# Tuning a nanobody against Hfq

The surface this nanobody covers on the bacterial RNA-binding protein Hfq is mostly helical, with a nonpolar patch of leucine and alanine bordered by charged side chains. Every structure and change in binding described here comes from computation, not measurement.

Target sequence: MDEEKKIVILMTSGPRTPWRCASPFYIAALMAANDAEVEVFFNMDGTNLIRKGIAEKICPTGEGNCFPQNGQKPKTVYDFMRDAKLAGVRFYSCRQAVDSLGLSEEELIPELDGVVPASEFAIRAMEADKLIVF

Starting nanobody: QVQLQESGGGLVQAGGSLRLSCAASGYISSIFATGWYRQAPGKEREFVAAIGRKGYAEYADSVKGRFTISRDNAKNTVYLQMNSLKPEDTAVYYCAARDLLLPAQWAYWGQGTQVTVSS

Residues are numbered sequentially along each chain, not by an antibody scheme. Each mutant carries one replacement in a binding loop (CDR1, CDR2 or CDR3) and is compared with the running best, initially the starting nanobody.

## 1. Pro103Leu

Pro103 in CDR3 only grazes the target's Lys75. What consequence does Pro103Leu have for predicted binding?

Result: Essentially none, so proline stays. Leucine rests against the target's Tyr26, and the binder's Arg98 gains packing against the target's Asp83, without evident benefit.

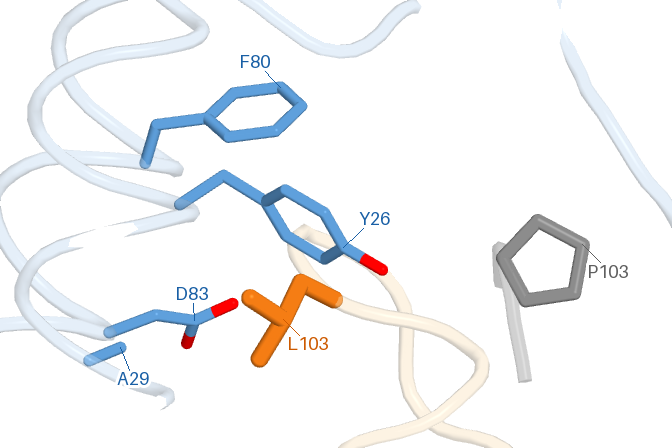
Pro103Leu near the target's Tyr26 and Asp83, with the old side chain overlaid in gray, the new one orange and target residues blue. Dashes in these pictures mark polar contacts in a single prediction; some don't hold up in repeat predictions, and the text doesn't count them.

## 2. Phe32Lys

Phe32 in CDR1 lies against the target's Asp83, Leu86 and Ala87. What is the expected outcome of Phe32Lys?

Result: Probably much diminished binding, and the mutant cannot be placed reliably. A charged lysine is likely a poor substitute for a ring covering nonpolar surface.

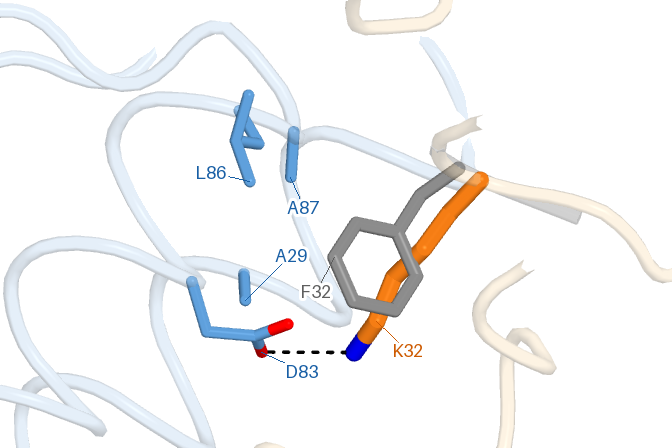
Phe32Lys beside the target's Asp83, Leu86 and Ala87.

## 3. Tyr56Phe

Tyr56 in CDR2 leans on the target's Lys85 and Leu86. How does Tyr56Phe alter recognition of the target?

Result: Predicted recognition worsens, and the binding geometry becomes uncertain. Only the hydroxyl is removed, which suggests that it matters, although these contacts do not show why.

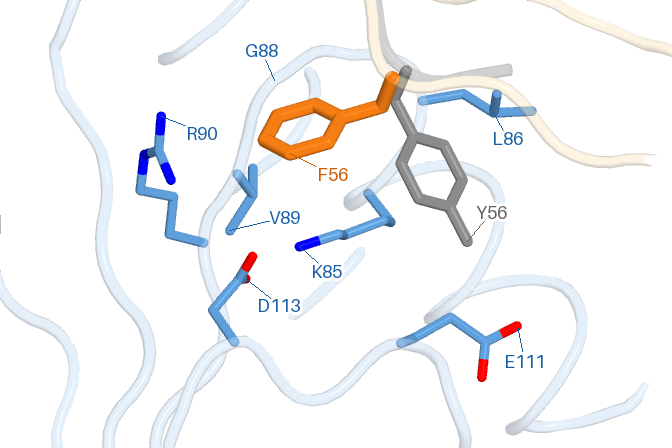
Tyr56Phe with the target's Lys85, Leu86 and Glu111.

## 4. Tyr56Gly

Glycine removes the same side chain from beside the target's Lys85 and Leu86. If your budget covers only predicted improvements, does Tyr56Gly qualify?

Result: It doesn't; computed binding drops sharply, with no dependable model of the complex. Lost packing and a more flexible backbone may both contribute.

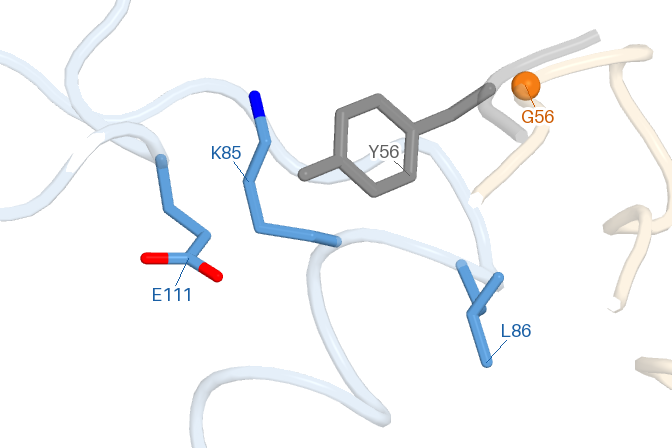
Tyr56Gly near the target's Lys85, Leu86 and Glu111.

## 5. Gly52Leu

Gly52 in CDR2 just brushes the target's Leu86. Does Gly52Leu reduce predicted binding?

Result: Yes, greatly, and no convincing bound arrangement emerges. There may be no room for a side chain here.

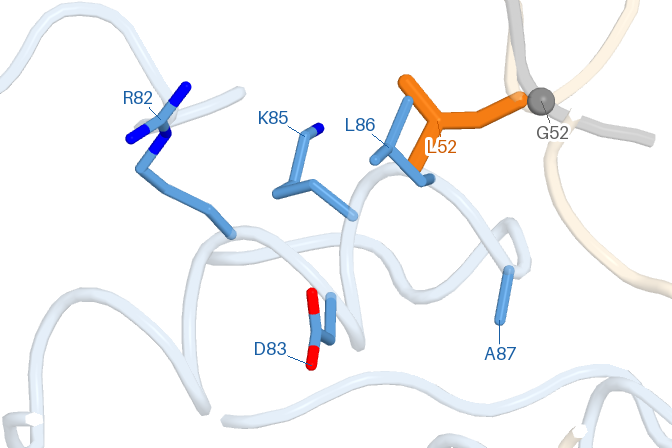
Gly52Leu laid onto the earlier pose, near the target's Lys85, Leu86 and Ala87.

## 6. Leu100Ile

Leu100 in CDR3 touches the target's Ala29, Leu30 and Ala33, and its backbone hydrogen-bonds to Tyr26. What consequence does Leu100Ile have?

Result: Predicted binding becomes stronger, making this mutant the running best. Isoleucine keeps the target's Ala29 and Leu30 but loses the other contacts, which leaves the gain unexplained. Branching nearer the backbone might steady the loop.

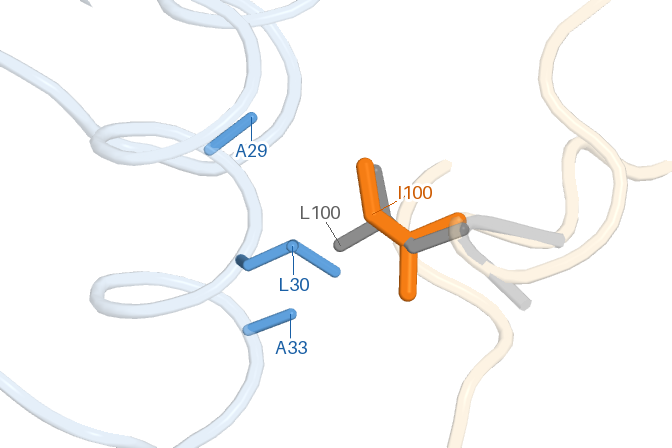
Leu100Ile with the target's Ala29, Leu30 and Ala33.

## 7. Gly52Lys

Back in CDR2, Gly52 makes only glancing contact with the target's Leu86. What is the expected outcome of Gly52Lys?

Result: Probably far weaker binding, with no trustworthy placement. Flexible, charged lysine fares like nonpolar leucine, pointing to a limit on space or backbone shape.

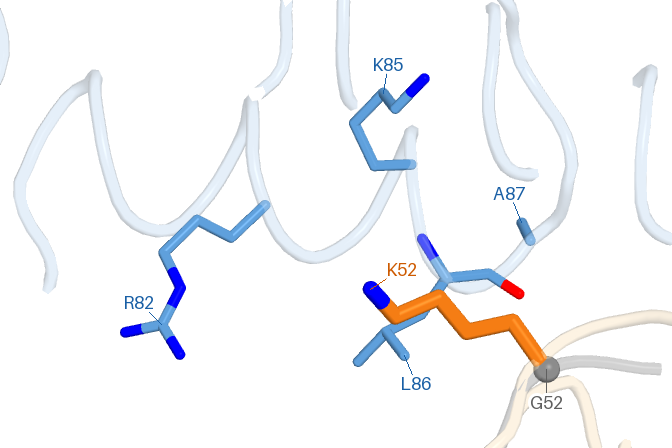
Gly52Lys laid onto the earlier pose, near the target's Arg82, Lys85 and Leu86.

## 8. Tyr56Asp

The binder's Tyr56 meets the target's Leu86 and positively charged Lys85. How does the acidic replacement Tyr56Asp alter recognition?

Result: Modelled recognition worsens severely, and the pose is unresolved. Any attraction to the lysine apparently cannot make up for losing tyrosine's reach and broad face.

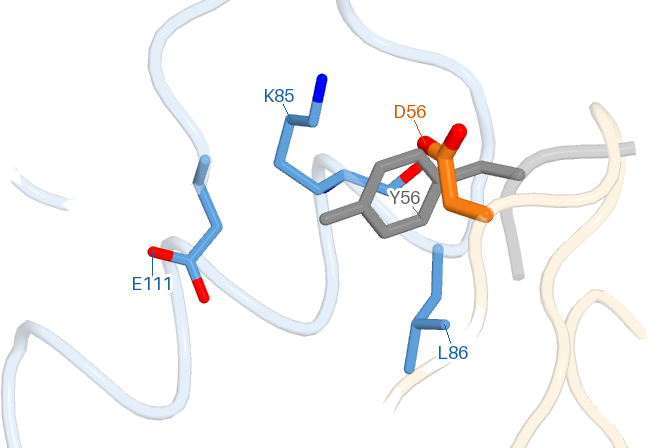
Tyr56Asp beside the target's Lys85, Leu86 and Glu111.

## 9. Arg98Trp

Arg98 in CDR3 forms a salt bridge with the target's Asp83. Does Arg98Trp earn a place in a budget reserved for predicted gains?

Result: It doesn't; expected binding falls steeply, and the complex cannot be modelled with confidence. Tryptophan has no charge to offer the aspartate, and its rigid bulk may also fit poorly.

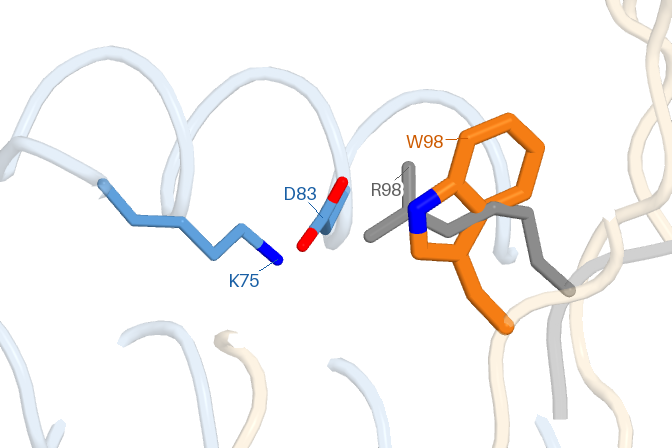
Arg98Trp with the target's Lys75 and Asp83.

## 10. Gly52His

The binder's Gly52 still scarcely reaches the target's Leu86. Does Gly52His reduce predicted binding?

Result: Yes, by a wide margin, again leaving the pose in doubt. Three chemically different side chains fare alike, so the loop probably needs glycine's small size or backbone freedom.

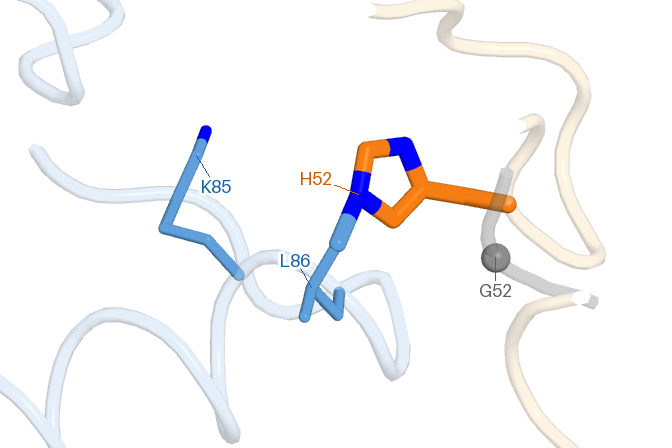
Gly52His near the target's Lys85 and Leu86.

## 11. Arg98Lys

The binder's Arg98 pairs with the target's Asp83, and lysine carries the same charge as arginine. What consequence does Arg98Lys have?

Result: Computed binding becomes stronger, and Lys98 joins Ile100 in the running best. The salt bridge persists while neighboring contacts change. The binder's Ile100 regains its backbone hydrogen bond to the target's Tyr26, a residue that binder Pro103 stops packing against. The binder's Gln105 meets the target's Lys75 and hydrogen-bonds to Asp79. The smaller charged group may let CDR3 settle more comfortably.

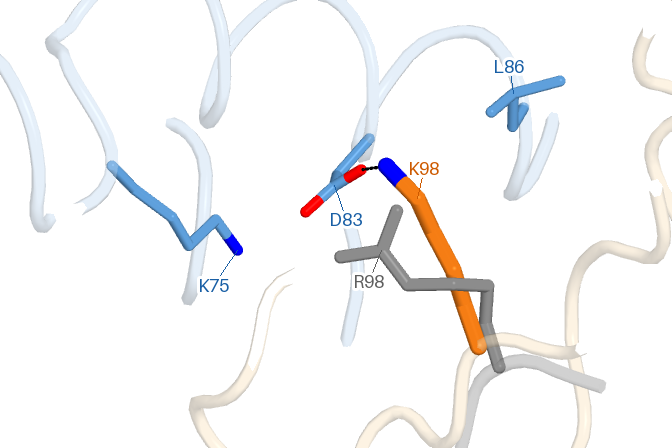
Arg98Lys with the target's Lys75, Asp83 and Leu86.

## 12. Glu58Met

Glu58 in CDR2 forms a salt bridge with the target's Arg82 but also lies near its Glu111. What is the expected outcome of Glu58Met?

Result: Probably improved binding, and Met58 is carried forward. Methionine packs against the target's Arg82 and Leu86. Elsewhere, the binder's Gln105 gains a hydrogen bond to the target's Lys73 backbone, and binder Tyr56 loses touch with Leu86. Nonpolar packing and relief from repulsion plausibly outweigh the lost salt bridge.

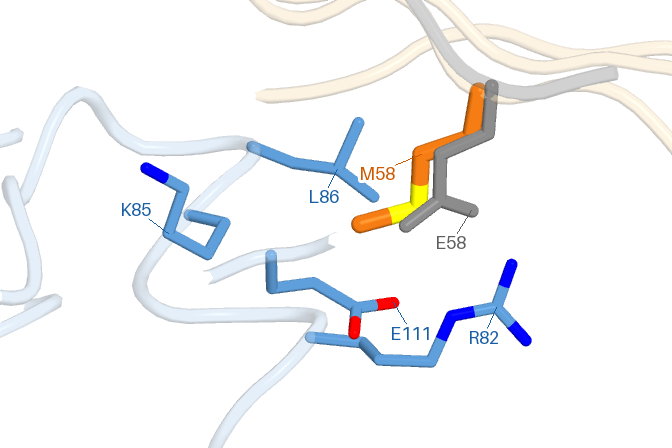
Glu58Met among the target's Arg82, Leu86 and Glu111.

## 13. Met58Phe

The binder's Met58 now rests on the target's Arg82 and Leu86. How does Met58Phe alter recognition?

Result: Predicted recognition improves, giving a new running best. Phenylalanine keeps both partners, but the nanobody shifts. Its Phe32 and Arg53 gain contact with the target's Ala33, and Arg53 hydrogen-bonds to the target's Ala32 backbone. Its Phe32 and Lys98 lose packing against target Asp83, as does its Ile100 against target Ala29. The gain could come from the rigid ring, the new seating or both.

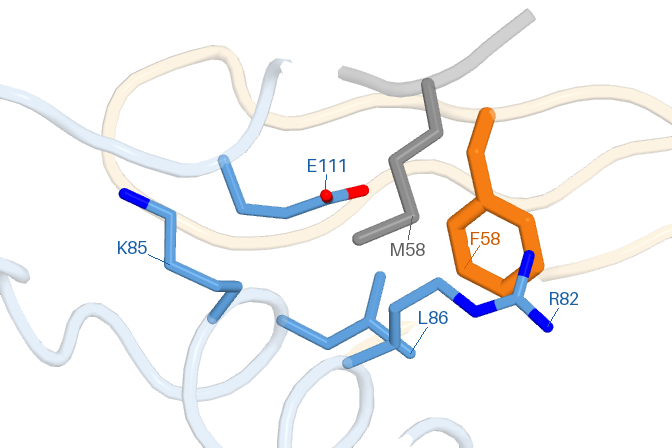
Met58Phe beside the target's Arg82, Lys85 and Leu86.

## 14. Lys54Tyr

Lys54 in CDR2 forms a salt bridge with the target's Glu37, hydrogen-bonds to its Gly88 backbone, and touches both Gly88 and the like-charged Arg90. With funds only for predicted improvements, does Lys54Tyr qualify?

Result: It doesn't; modelled binding is about flat, so lysine stays. Tyrosine keeps the packing but neither polar bond. Removing the repulsion may offset those losses.

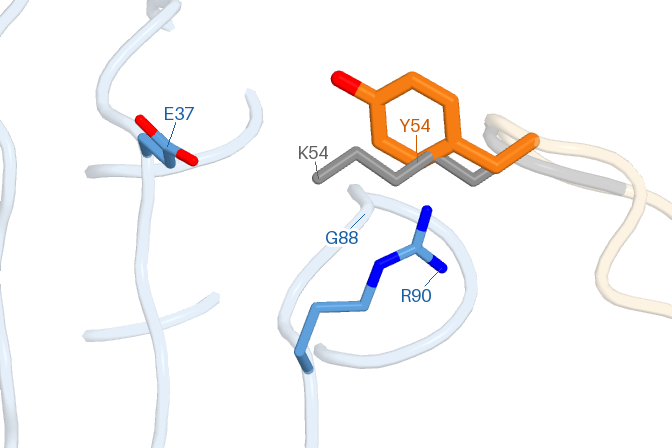
Lys54Tyr with the target's Glu37, Gly88 and Arg90.

## 15. Tyr56Lys

In the running best, Tyr56 contacts the target's Arg82, Lys85, Leu86 and Glu111, and hydrogen-bonds to that glutamate. Does Tyr56Lys reduce predicted binding?

Result: Yes, drastically. Lysine retains only the contact with Lys85. The binder's Arg53 loses its backbone bond to target Leu86 and its contact with Ala87, and binder Lys54 loses its salt bridge. Extra packing by the binder's Phe58 and Lys98 does not compensate. Tyrosine's ring and hydroxyl together seem to hold CDR2 in place.

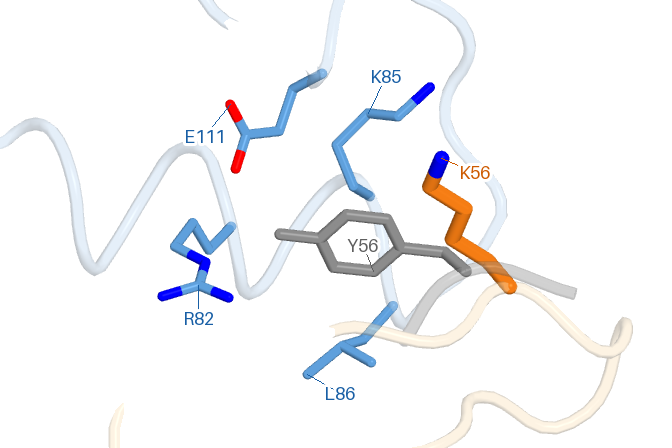
Tyr56Lys among the target's Arg82, Lys85, Leu86 and Glu111.

## 16. Ala33Tyr

The binder's own Ala33, in CDR1, sits against the target's Leu86. What consequence does Ala33Tyr have?

Result: Predicted binding becomes far weaker, with no reliable bound structure. Tyrosine is probably too large for this space, and alanine stays.

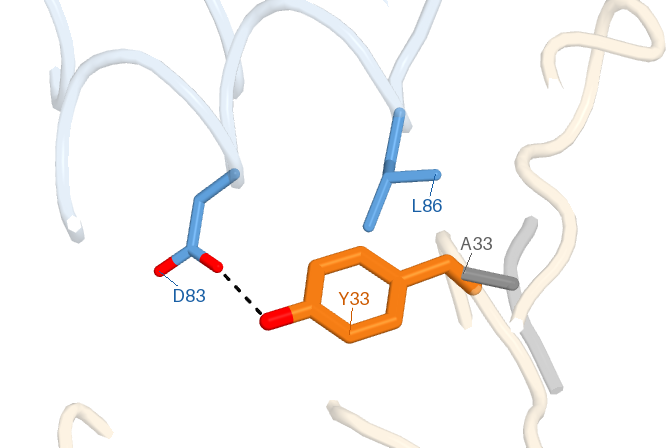
Ala33Tyr near the target's Asp83 and Leu86.

## What this target wants from a binder

The best design combines Leu100Ile, Arg98Lys and Glu58Phe, the last reached through methionine. It is predicted to bind far better than the starting nanobody, and its interface is modelled with confidence.

Final sequence: QVQLQESGGGLVQAGGSLRLSCAASGYISSIFATGWYRQAPGKEREFVAAIGRKGYAFYADSVKGRFTISRDNAKNTVYLQMNSLKPEDTAVYYCAAKDILLPAQWAYWGQGTQVTVSS

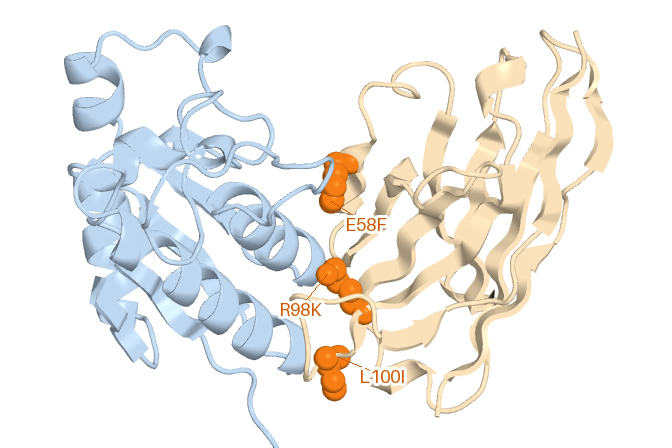
The final complex, with the target pale blue, the binder pale orange and side chains that differ from the start as orange spheres.

The predictions favor close packing around the target's Leu86, supplied by the binder's aromatic Phe32, Tyr56 and Phe58 and small Ala33 and Ala50. At binder position 56, tyrosine beats every alternative tried. At 58, phenylalanine beats methionine, which beats glutamate.

In CDR3, they favor a positive charge at 98, preferably lysine, opposite the target's Asp83, and isoleucine at 100, which ends up against the target's Ala33. In CDR2, Arg53 bonds to the target's backbone and Asp35, though no mutant tests it, while position 54 accepts lysine or tyrosine. Binder position 103 likewise tolerates proline or leucine.

The predictions argue against adding a large side chain at the binder's Gly52 or Ala33, trading its rings at 32 or 56 for charged groups, or replacing the charge at 98 with aromatic bulk.